# Mutating a minibinder against NifT

The target is protein NifT from Azotobacter vinelandii.

Target sequence: MPSVMIRRNDEGQLTFYIAKKDQEEIVVSLEHDSPELWGGEVTLGDGSTYFIEPIPQPKLPITVRAKRAGEA

Starting minibinder: SRREYARQIRNMFEEVRRELPGLSEDDQEKLEEIEMKGVHIVEDADEGEDPREAFKTALRVIMRDARRAGNKDIERVVTSKALRLMQ

Co-folded model of the target and the binder:
């Protein structure tokens, strides 16, 4: 599972940074987005999906492991 | 080693913060994000990848992001230090 960096851009949107591609994508949906539980299935602006293990809402930016959907 | 290169990036940003102590909270957050991305690039390198090349890539991205941050002092200080580390 590759690691990705997640942060908020200047417009307040969550983004995924994929270092191997030097590519930053906007997160268009996140399955769990609450103080108690954050993560799960992630859909990016290019239509790709990932899974990150749900955790209590972290302080951004963070680096987490993400599994691409369908590549398990 | 990747660990050593990551440490060099962190040390560089400690110096930047010491030289620019009056940054706004927004600019401080931008500086932290630039640092973390650079460290992430080095630490995400594959075991077979030359860690020196990952380090150079991180420094190039650091300089690009420093330029895009919109603060001339950040751009000047970060770029000067990153170029020195590339030598």
């Amino acid at each position: 599972m590759p690691s990705v960096m997640i942060r908020r851009n200047d417009e307040g949107q969550l983004t995924f940074y994929i270092a191997k591609k030097d590519q930053e994508e906007i997160v268009v949906s996140l399955e769990h987005d609450s103080p108690e539980l954050w993560g799960g299935e992630v859909t990016l602006g290019d239509g790709s999906t990932y899974f990150i293990e749900p955790i209590p809402q972290p302080k951004l930016p963070i680096t987490v492991r993400a599994k691409r959907a369908g590549e398990a | 080693s990747r660990r050593e290169y990551a440490r060099q990036i962190r040390n560089m940003f400690e110096e930047v913060r010491r030289e620019l102590p009056g940054l706004s909270e927004d600019d401080q957050e931008k500086l932290e994000e630039i640092e973390m991305k650079g460290v992430h690039i080095v630490e995400d390198a594959d075991e077979g990848e030359d860690p020196r090349e990952a380090f150079k890539t991180a420094l190039r991205v650091i300089m690009r992001d420093a330029r895009r941050a919109g603060n001339k002092d950040i751009e000047r200080v970060v770029t000067s230090k990153a170029l020195r580390l590339m030598q």

Every structure and binding outcome here is a computed prediction, with no experimental measurement behind it.

## Step 1: H40S

Serine replaces H40 in the binder's second helix. The starting design has no reliable pose, so the histidine's contacts are unknown. The variant ranks worse, and the start remains the template, the best design so far on which each mutation is made. The new pose is also uncertain and offers no explanation.

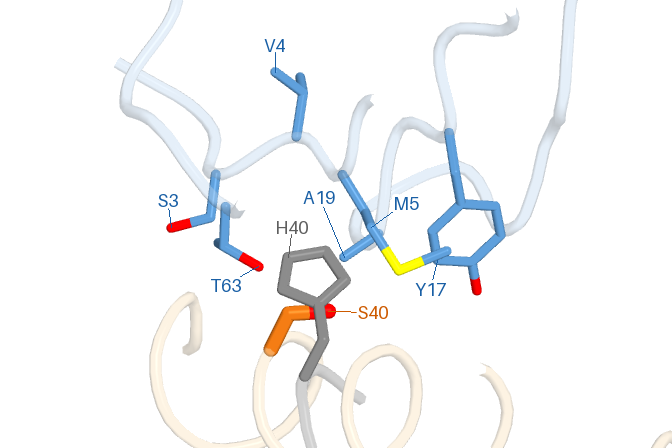
H40S, with the old side chain in gray, the new one in orange, and target residues including S3, V4 and M5 in blue. Throughout, dashed lines are the polar contacts of just the one model drawn; the description keeps to bonds found in a majority of the models.

## Step 2: D44E

D44, also in helix 2 and without assignable contacts, grows by one carbon into glutamate. The design ranks slightly better and becomes the template. E44 rests against target S3 and hydrogen-bonds to its backbone, which the longer side chain probably reaches more easily.

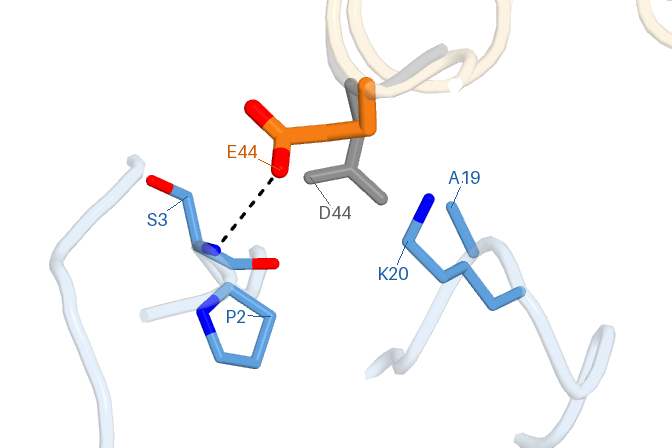
D44E beside target P2, S3, A19 and K20.

## Step 3: R64Y

In helix 3, R64 forms a salt bridge with target D22. With tyrosine there, computed binding goes down, so arginine stays. The variant cannot be placed reliably, perhaps because a neutral ring is no substitute for the charge pair.

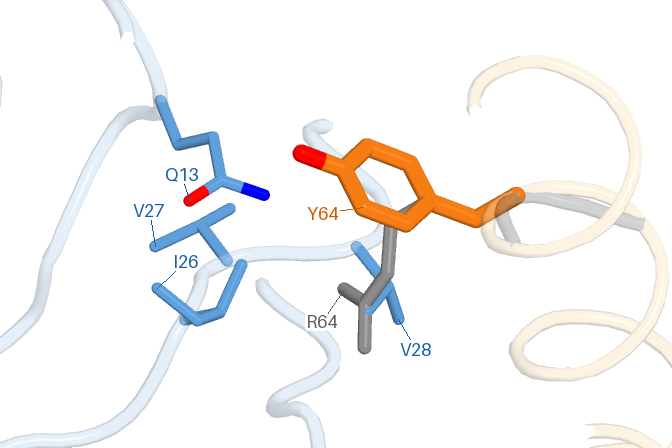
R64Y, with the old binder laid onto the new pose, near target Q13, I26, V27 and V28.

## Step 4: H40L

In the template, H40 hydrogen-bonds to the backbone of target S3 and touches S3, V4 and Y17. Changing it to leucine makes the modelled interaction far stronger, and the mutation is kept.

L40 lies against target S3, V4, M5, Y17 and A19. Binder E32 and E33 gain contacts with target P61 and R7, respectively, while binder K37 loses its salt bridge to target E24. This largely nonpolar patch seems to favor hydrophobic packing over the histidine's hydrogen bond.

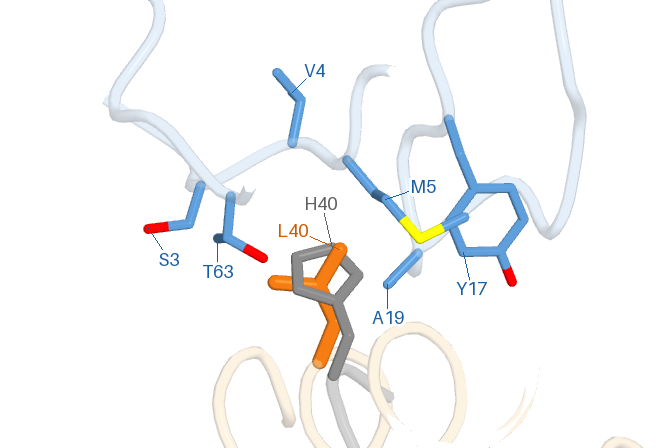
H40L among target S3, V4, M5, Y17 and A19.

## Step 5: D46Q

Glutamine replaces D46, a loop residue that pairs with target K20. Computed binding hardly moves, and the template keeps aspartate. Q46 still touches K20, and binder M36 picks up target T63, so the salt bridge appears dispensable.

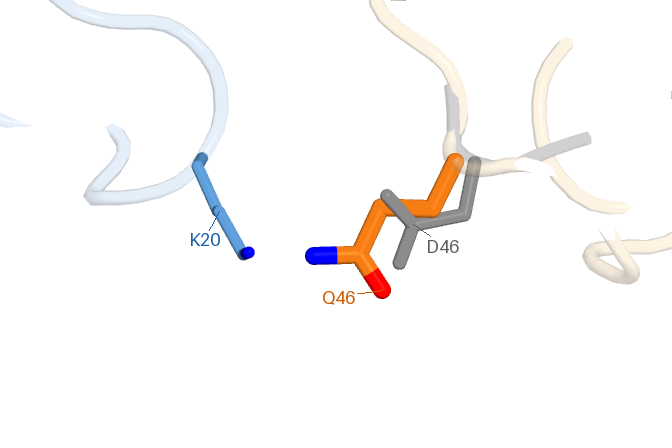
D46Q next to target K20.

## Step 6: E44K

E44 sits against target P2 and S3 and hydrogen-bonds to the S3 backbone. Reversing its charge with lysine ranks far worse and is not kept. No dependable pose remains, possibly because lysine's side chain cannot accept a hydrogen bond as glutamate's can.

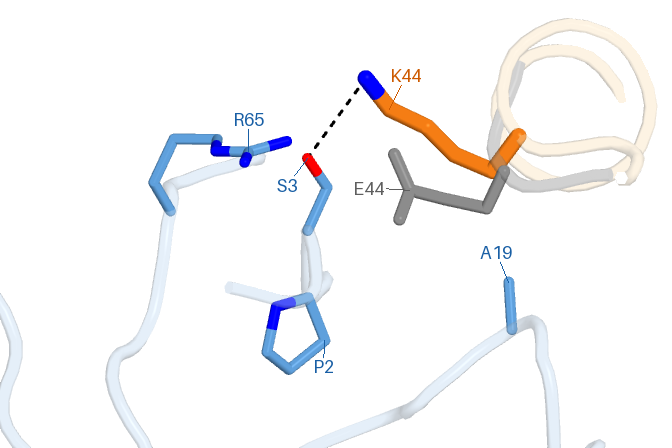
E44K with target P2, S3, A19 and R65.

## Step 7: E33T

E33, in helix 2, touches target R7 and P61 and forms a salt bridge with R7. With threonine in its place, the modelled interface improves, giving a new template.

T33 contacts target M5 and R7. Binder E29, M36 and K37 gain packing against target P61, T63 and E24, respectively, although binder L40 loses target A19. A smaller side chain may let the helix settle more snugly, outweighing the lost charge pair.

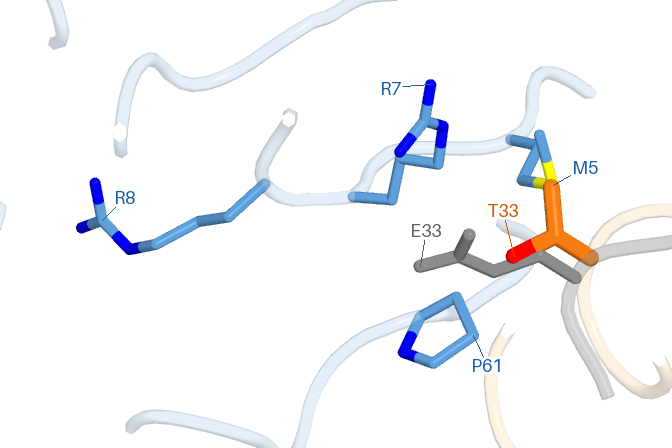
E33T near target M5, R7, R8 and P61.

## Step 8: E44S

Serine now replaces E44, the partner of target P2 and S3. Computed binding drops sharply, and glutamate stays.

S44 touches target K20 instead, and the packing that binder E29, M36 and K37 just gained disappears. New contacts from binder L40 and E49 do not compensate. Serine is probably too short to hold the target's S3 backbone.

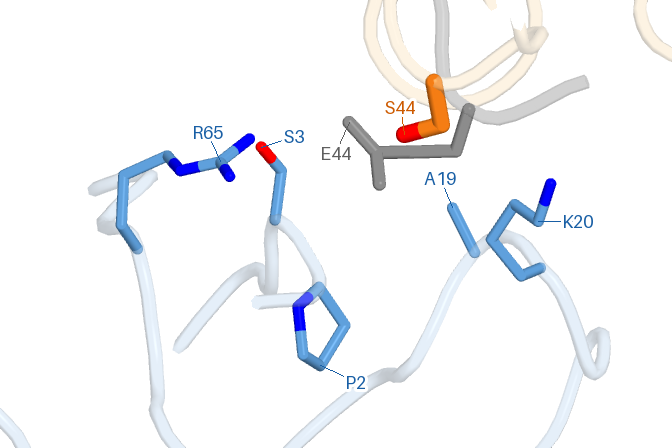
E44S alongside target P2, S3, A19 and K20.

## Step 9: V61K

V61, in helix 3, only grazes target D22. Mutating it to lysine weakens the modelled interaction, so the template is unchanged.

K61 forms a salt bridge with target D22 and touches Y17. However, binder E44 lets go of target S3, and binder K37 comes near the similarly positive target R7. The new pair seems to cost more elsewhere than it gains locally.

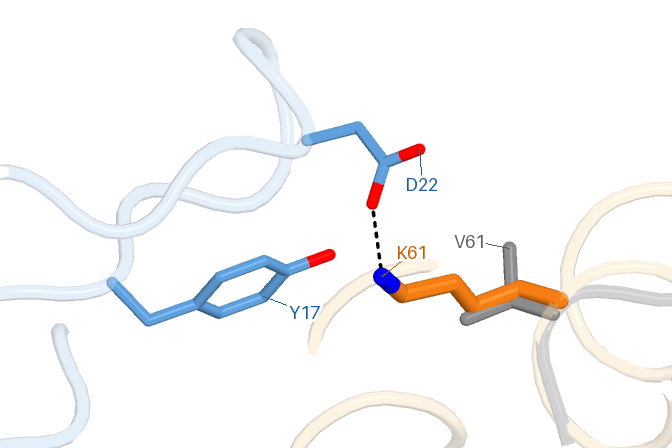
V61K with target Y17 and D22.

## Step 10: K37F

K37, in helix 2, lies along target M5, Y17 and E24 and forms a salt bridge with E24. Phenylalanine here ranks far worse and is dropped. The binder's placement becomes uncertain. Lysine likely suits this mixed surface by offering both a nonpolar stem and a charged tip, which a rigid ring cannot match.

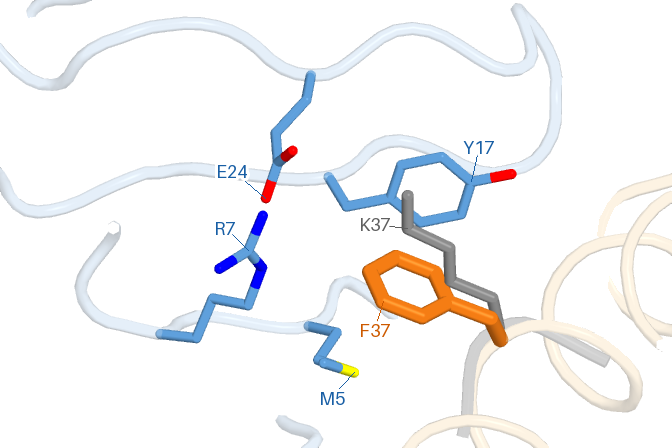
K37F among target M5, R7, Y17 and E24.

## Step 11: Y5R

Arginine replaces Y5, a helix 1 residue with no lasting target contact. The ranking is about the same, and tyrosine stays. R5 does not engage the target either, which probably explains the indifference.

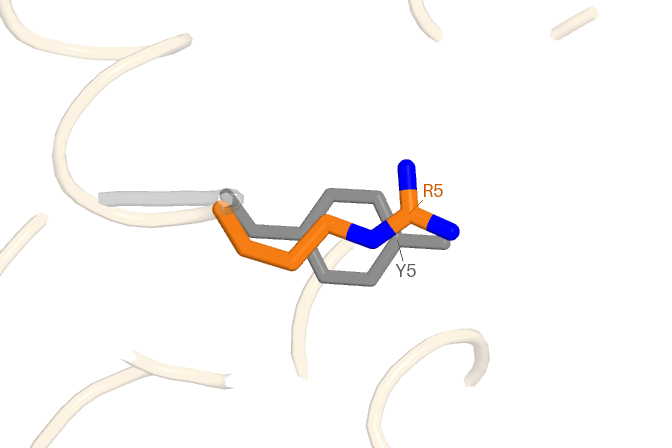
Y5R, with no target residue close enough to draw.

## Step 12: M36E

M36, in helix 2, nestles against target M5, P61, I62 and T63. When it becomes glutamate, the modelled interface deteriorates badly, so methionine is retained.

Of those partners, E36 keeps only M5. Binder E29 and E32 also lose target P61, and binder T33 loses target M5. Burying a charge in this mostly hydrophobic patch is likely costly.

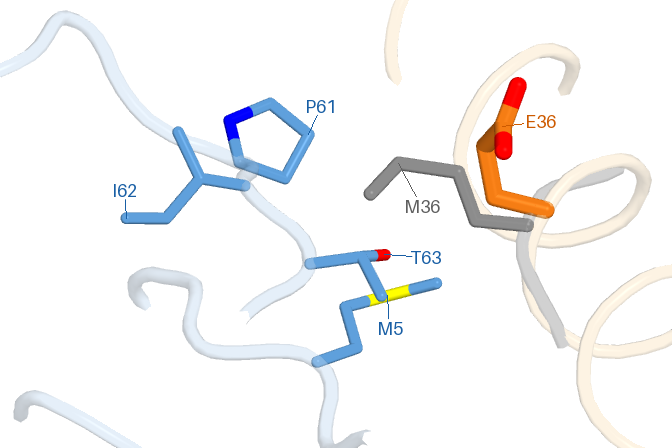
M36E against target M5, P61, I62 and T63.

## Step 13: E44Q

E44, with its contacts to target P2 and S3, is exchanged for glutamine, which is similar in size but neutral. Computed binding goes down, and the mutation is set aside.

Q44 keeps the bond to target S3's backbone and adds contacts with A19 and K20, but loses P2. Binder M36 and L40 lose target T63 and V4, respectively. The penalty is milder than for serine or lysine, suggesting that reach, hydrogen bonding and negative charge all matter.

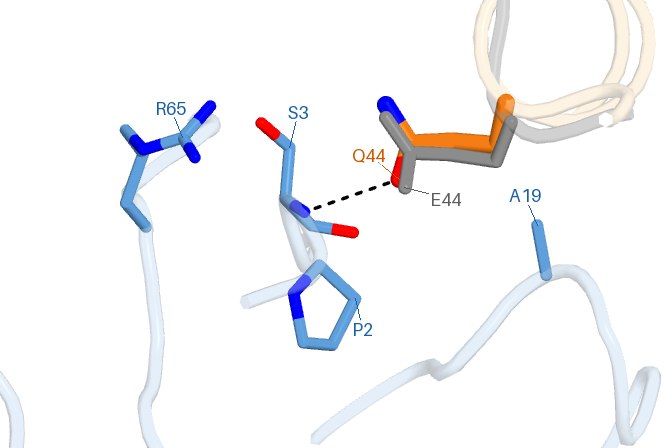
E44Q near target P2, S3, A19 and R65.

## Step 14: L40S

L40, which covers target S3, V4 and M5, shrinks to serine. The modelled interaction gets much weaker, and leucine stays. No trustworthy pose emerges. Serine has now ranked below both histidine and leucine, so this position seems to need bulk, preferably nonpolar.

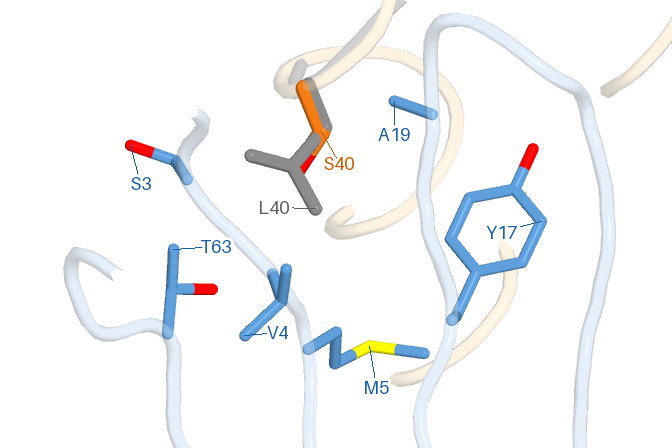
L40S with target S3, V4, M5, Y17 and A19.

## Step 15: E14R

E14 in helix 1 has no consistent partner on the target. Switching it to arginine leaves computed binding essentially level, and the template stands. R14 finds no partner either, and a new contact between binder E44 and target A19 makes no evident difference.

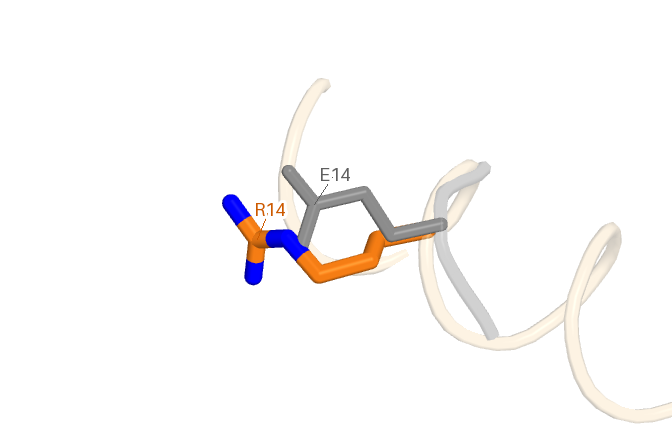
E14R, with no target residue within drawing range.

## Step 16: A45E

Glutamate replaces A45, which sits in the loop after helix 2 without persistent target contact. The variant ranks far worse and is discarded.

E45 has no steady partner either, yet the interface shifts. Binder L40 gains target Y17, A19 and T63, while binder E29, T33 and K37 lose packing on target P61, R7 and E24, respectively. The loop may influence how the helix sits, but the contacts do not establish a cause.

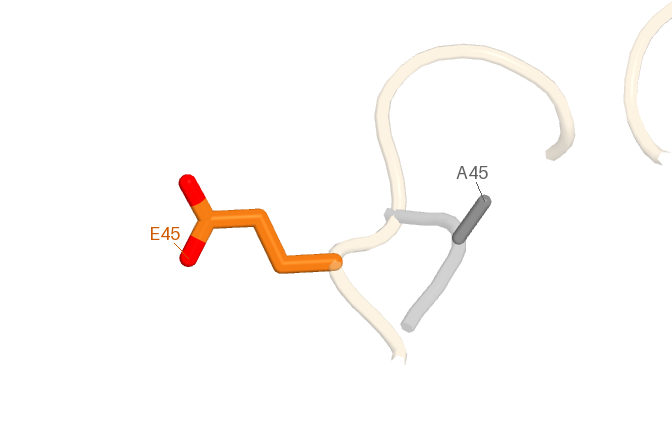
A45E, with the old binder laid onto the new pose and no target residue near enough to draw.

## Step 17: V61N

V61, at the fringe of target D22, becomes asparagine. The modelled interface deteriorates, so valine remains. N61 hydrogen-bonds to D22 and binder T33 reaches target P61, but binder K37 again approaches target R7. That repulsion may count against both polar replacements at this position.

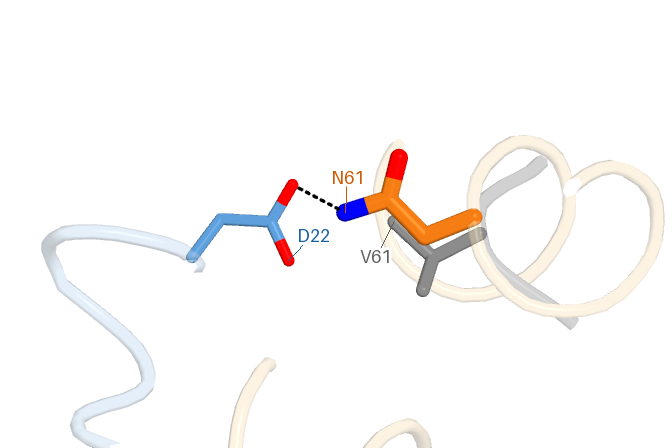
V61N beside target D22.

## Step 18: R2K

Lysine replaces R2, a helix 1 residue with no regular target contact. Predicted binding is about unchanged, and arginine stays. Binder K2 is similarly uninvolved. Binder E44 trades its hydrogen bond to target S3's backbone for contact with A19, apparently at little net cost.

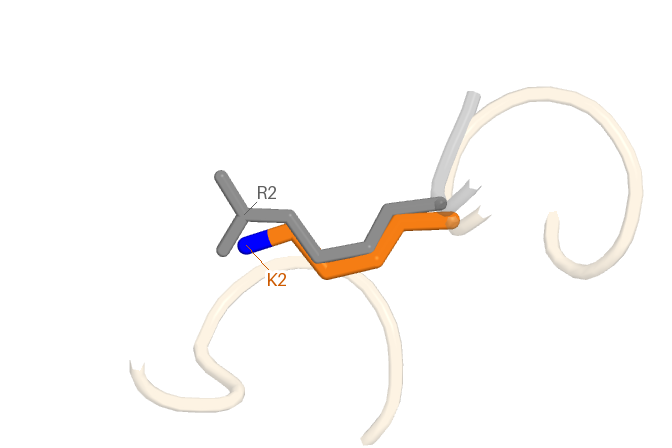
R2K, with no target residue near enough to show.

## Step 19: T33V

T33 touches target M5 and R7, and valine preserves its branched shape while swapping a hydroxyl for a methyl group. Computed binding goes up, and the mutation is carried forward.

V33 keeps both partners and adds target P61, while binder E44 gains target A19. The progression from glutamate through threonine to valine suggests a preference for a compact, nonpolar side chain.

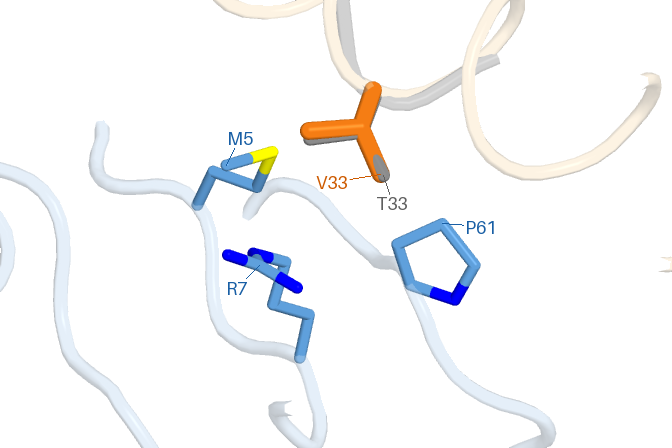
T33V with target M5, R7 and P61.

## The final design: E33V/H40L/D44E

The best design overall ranks far better than the start and has a confidently predicted interface.

Final sequence: SRREYARQIRNMFEEVRRELPGLSEDDQEKLEVIEMKGVLIVEEADEGEDPREAFKTALRVIMRDARRAGNKDIERVVTSKALRLMQ

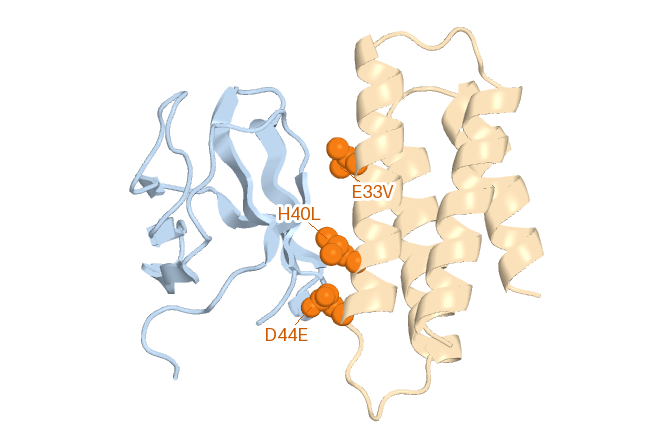
The final complex, with the target in pale blue, the binder in pale orange and the side chains that differ from the start as orange spheres.

## What NifT wants from a binder

The predictions favor an interface carried by helix 2, with a hydrophobic center formed by compact V33, flexible M36 and bulkier, aliphatic L40. All touch target M5, and together they extend to target V4, P61 and I62.

Around that center, they favor long, charged side chains: binder K37 pairing with target E24, R64 with target D22, and E44 reaching the backbone of target S3. The salt bridge from binder D46 looks optional, and helix 1 positions 2, 5 and 14 tolerate the mutations tried.

The predictions argue against a charge at binder position 36, a small polar residue at 40, aromatic replacements at 37 or 64, and shortening, neutralizing or reversing the charge of E44. They also prefer alanine to glutamate at 45, and valine to lysine or asparagine at 61, where new polar contacts come with weaker predicted binding.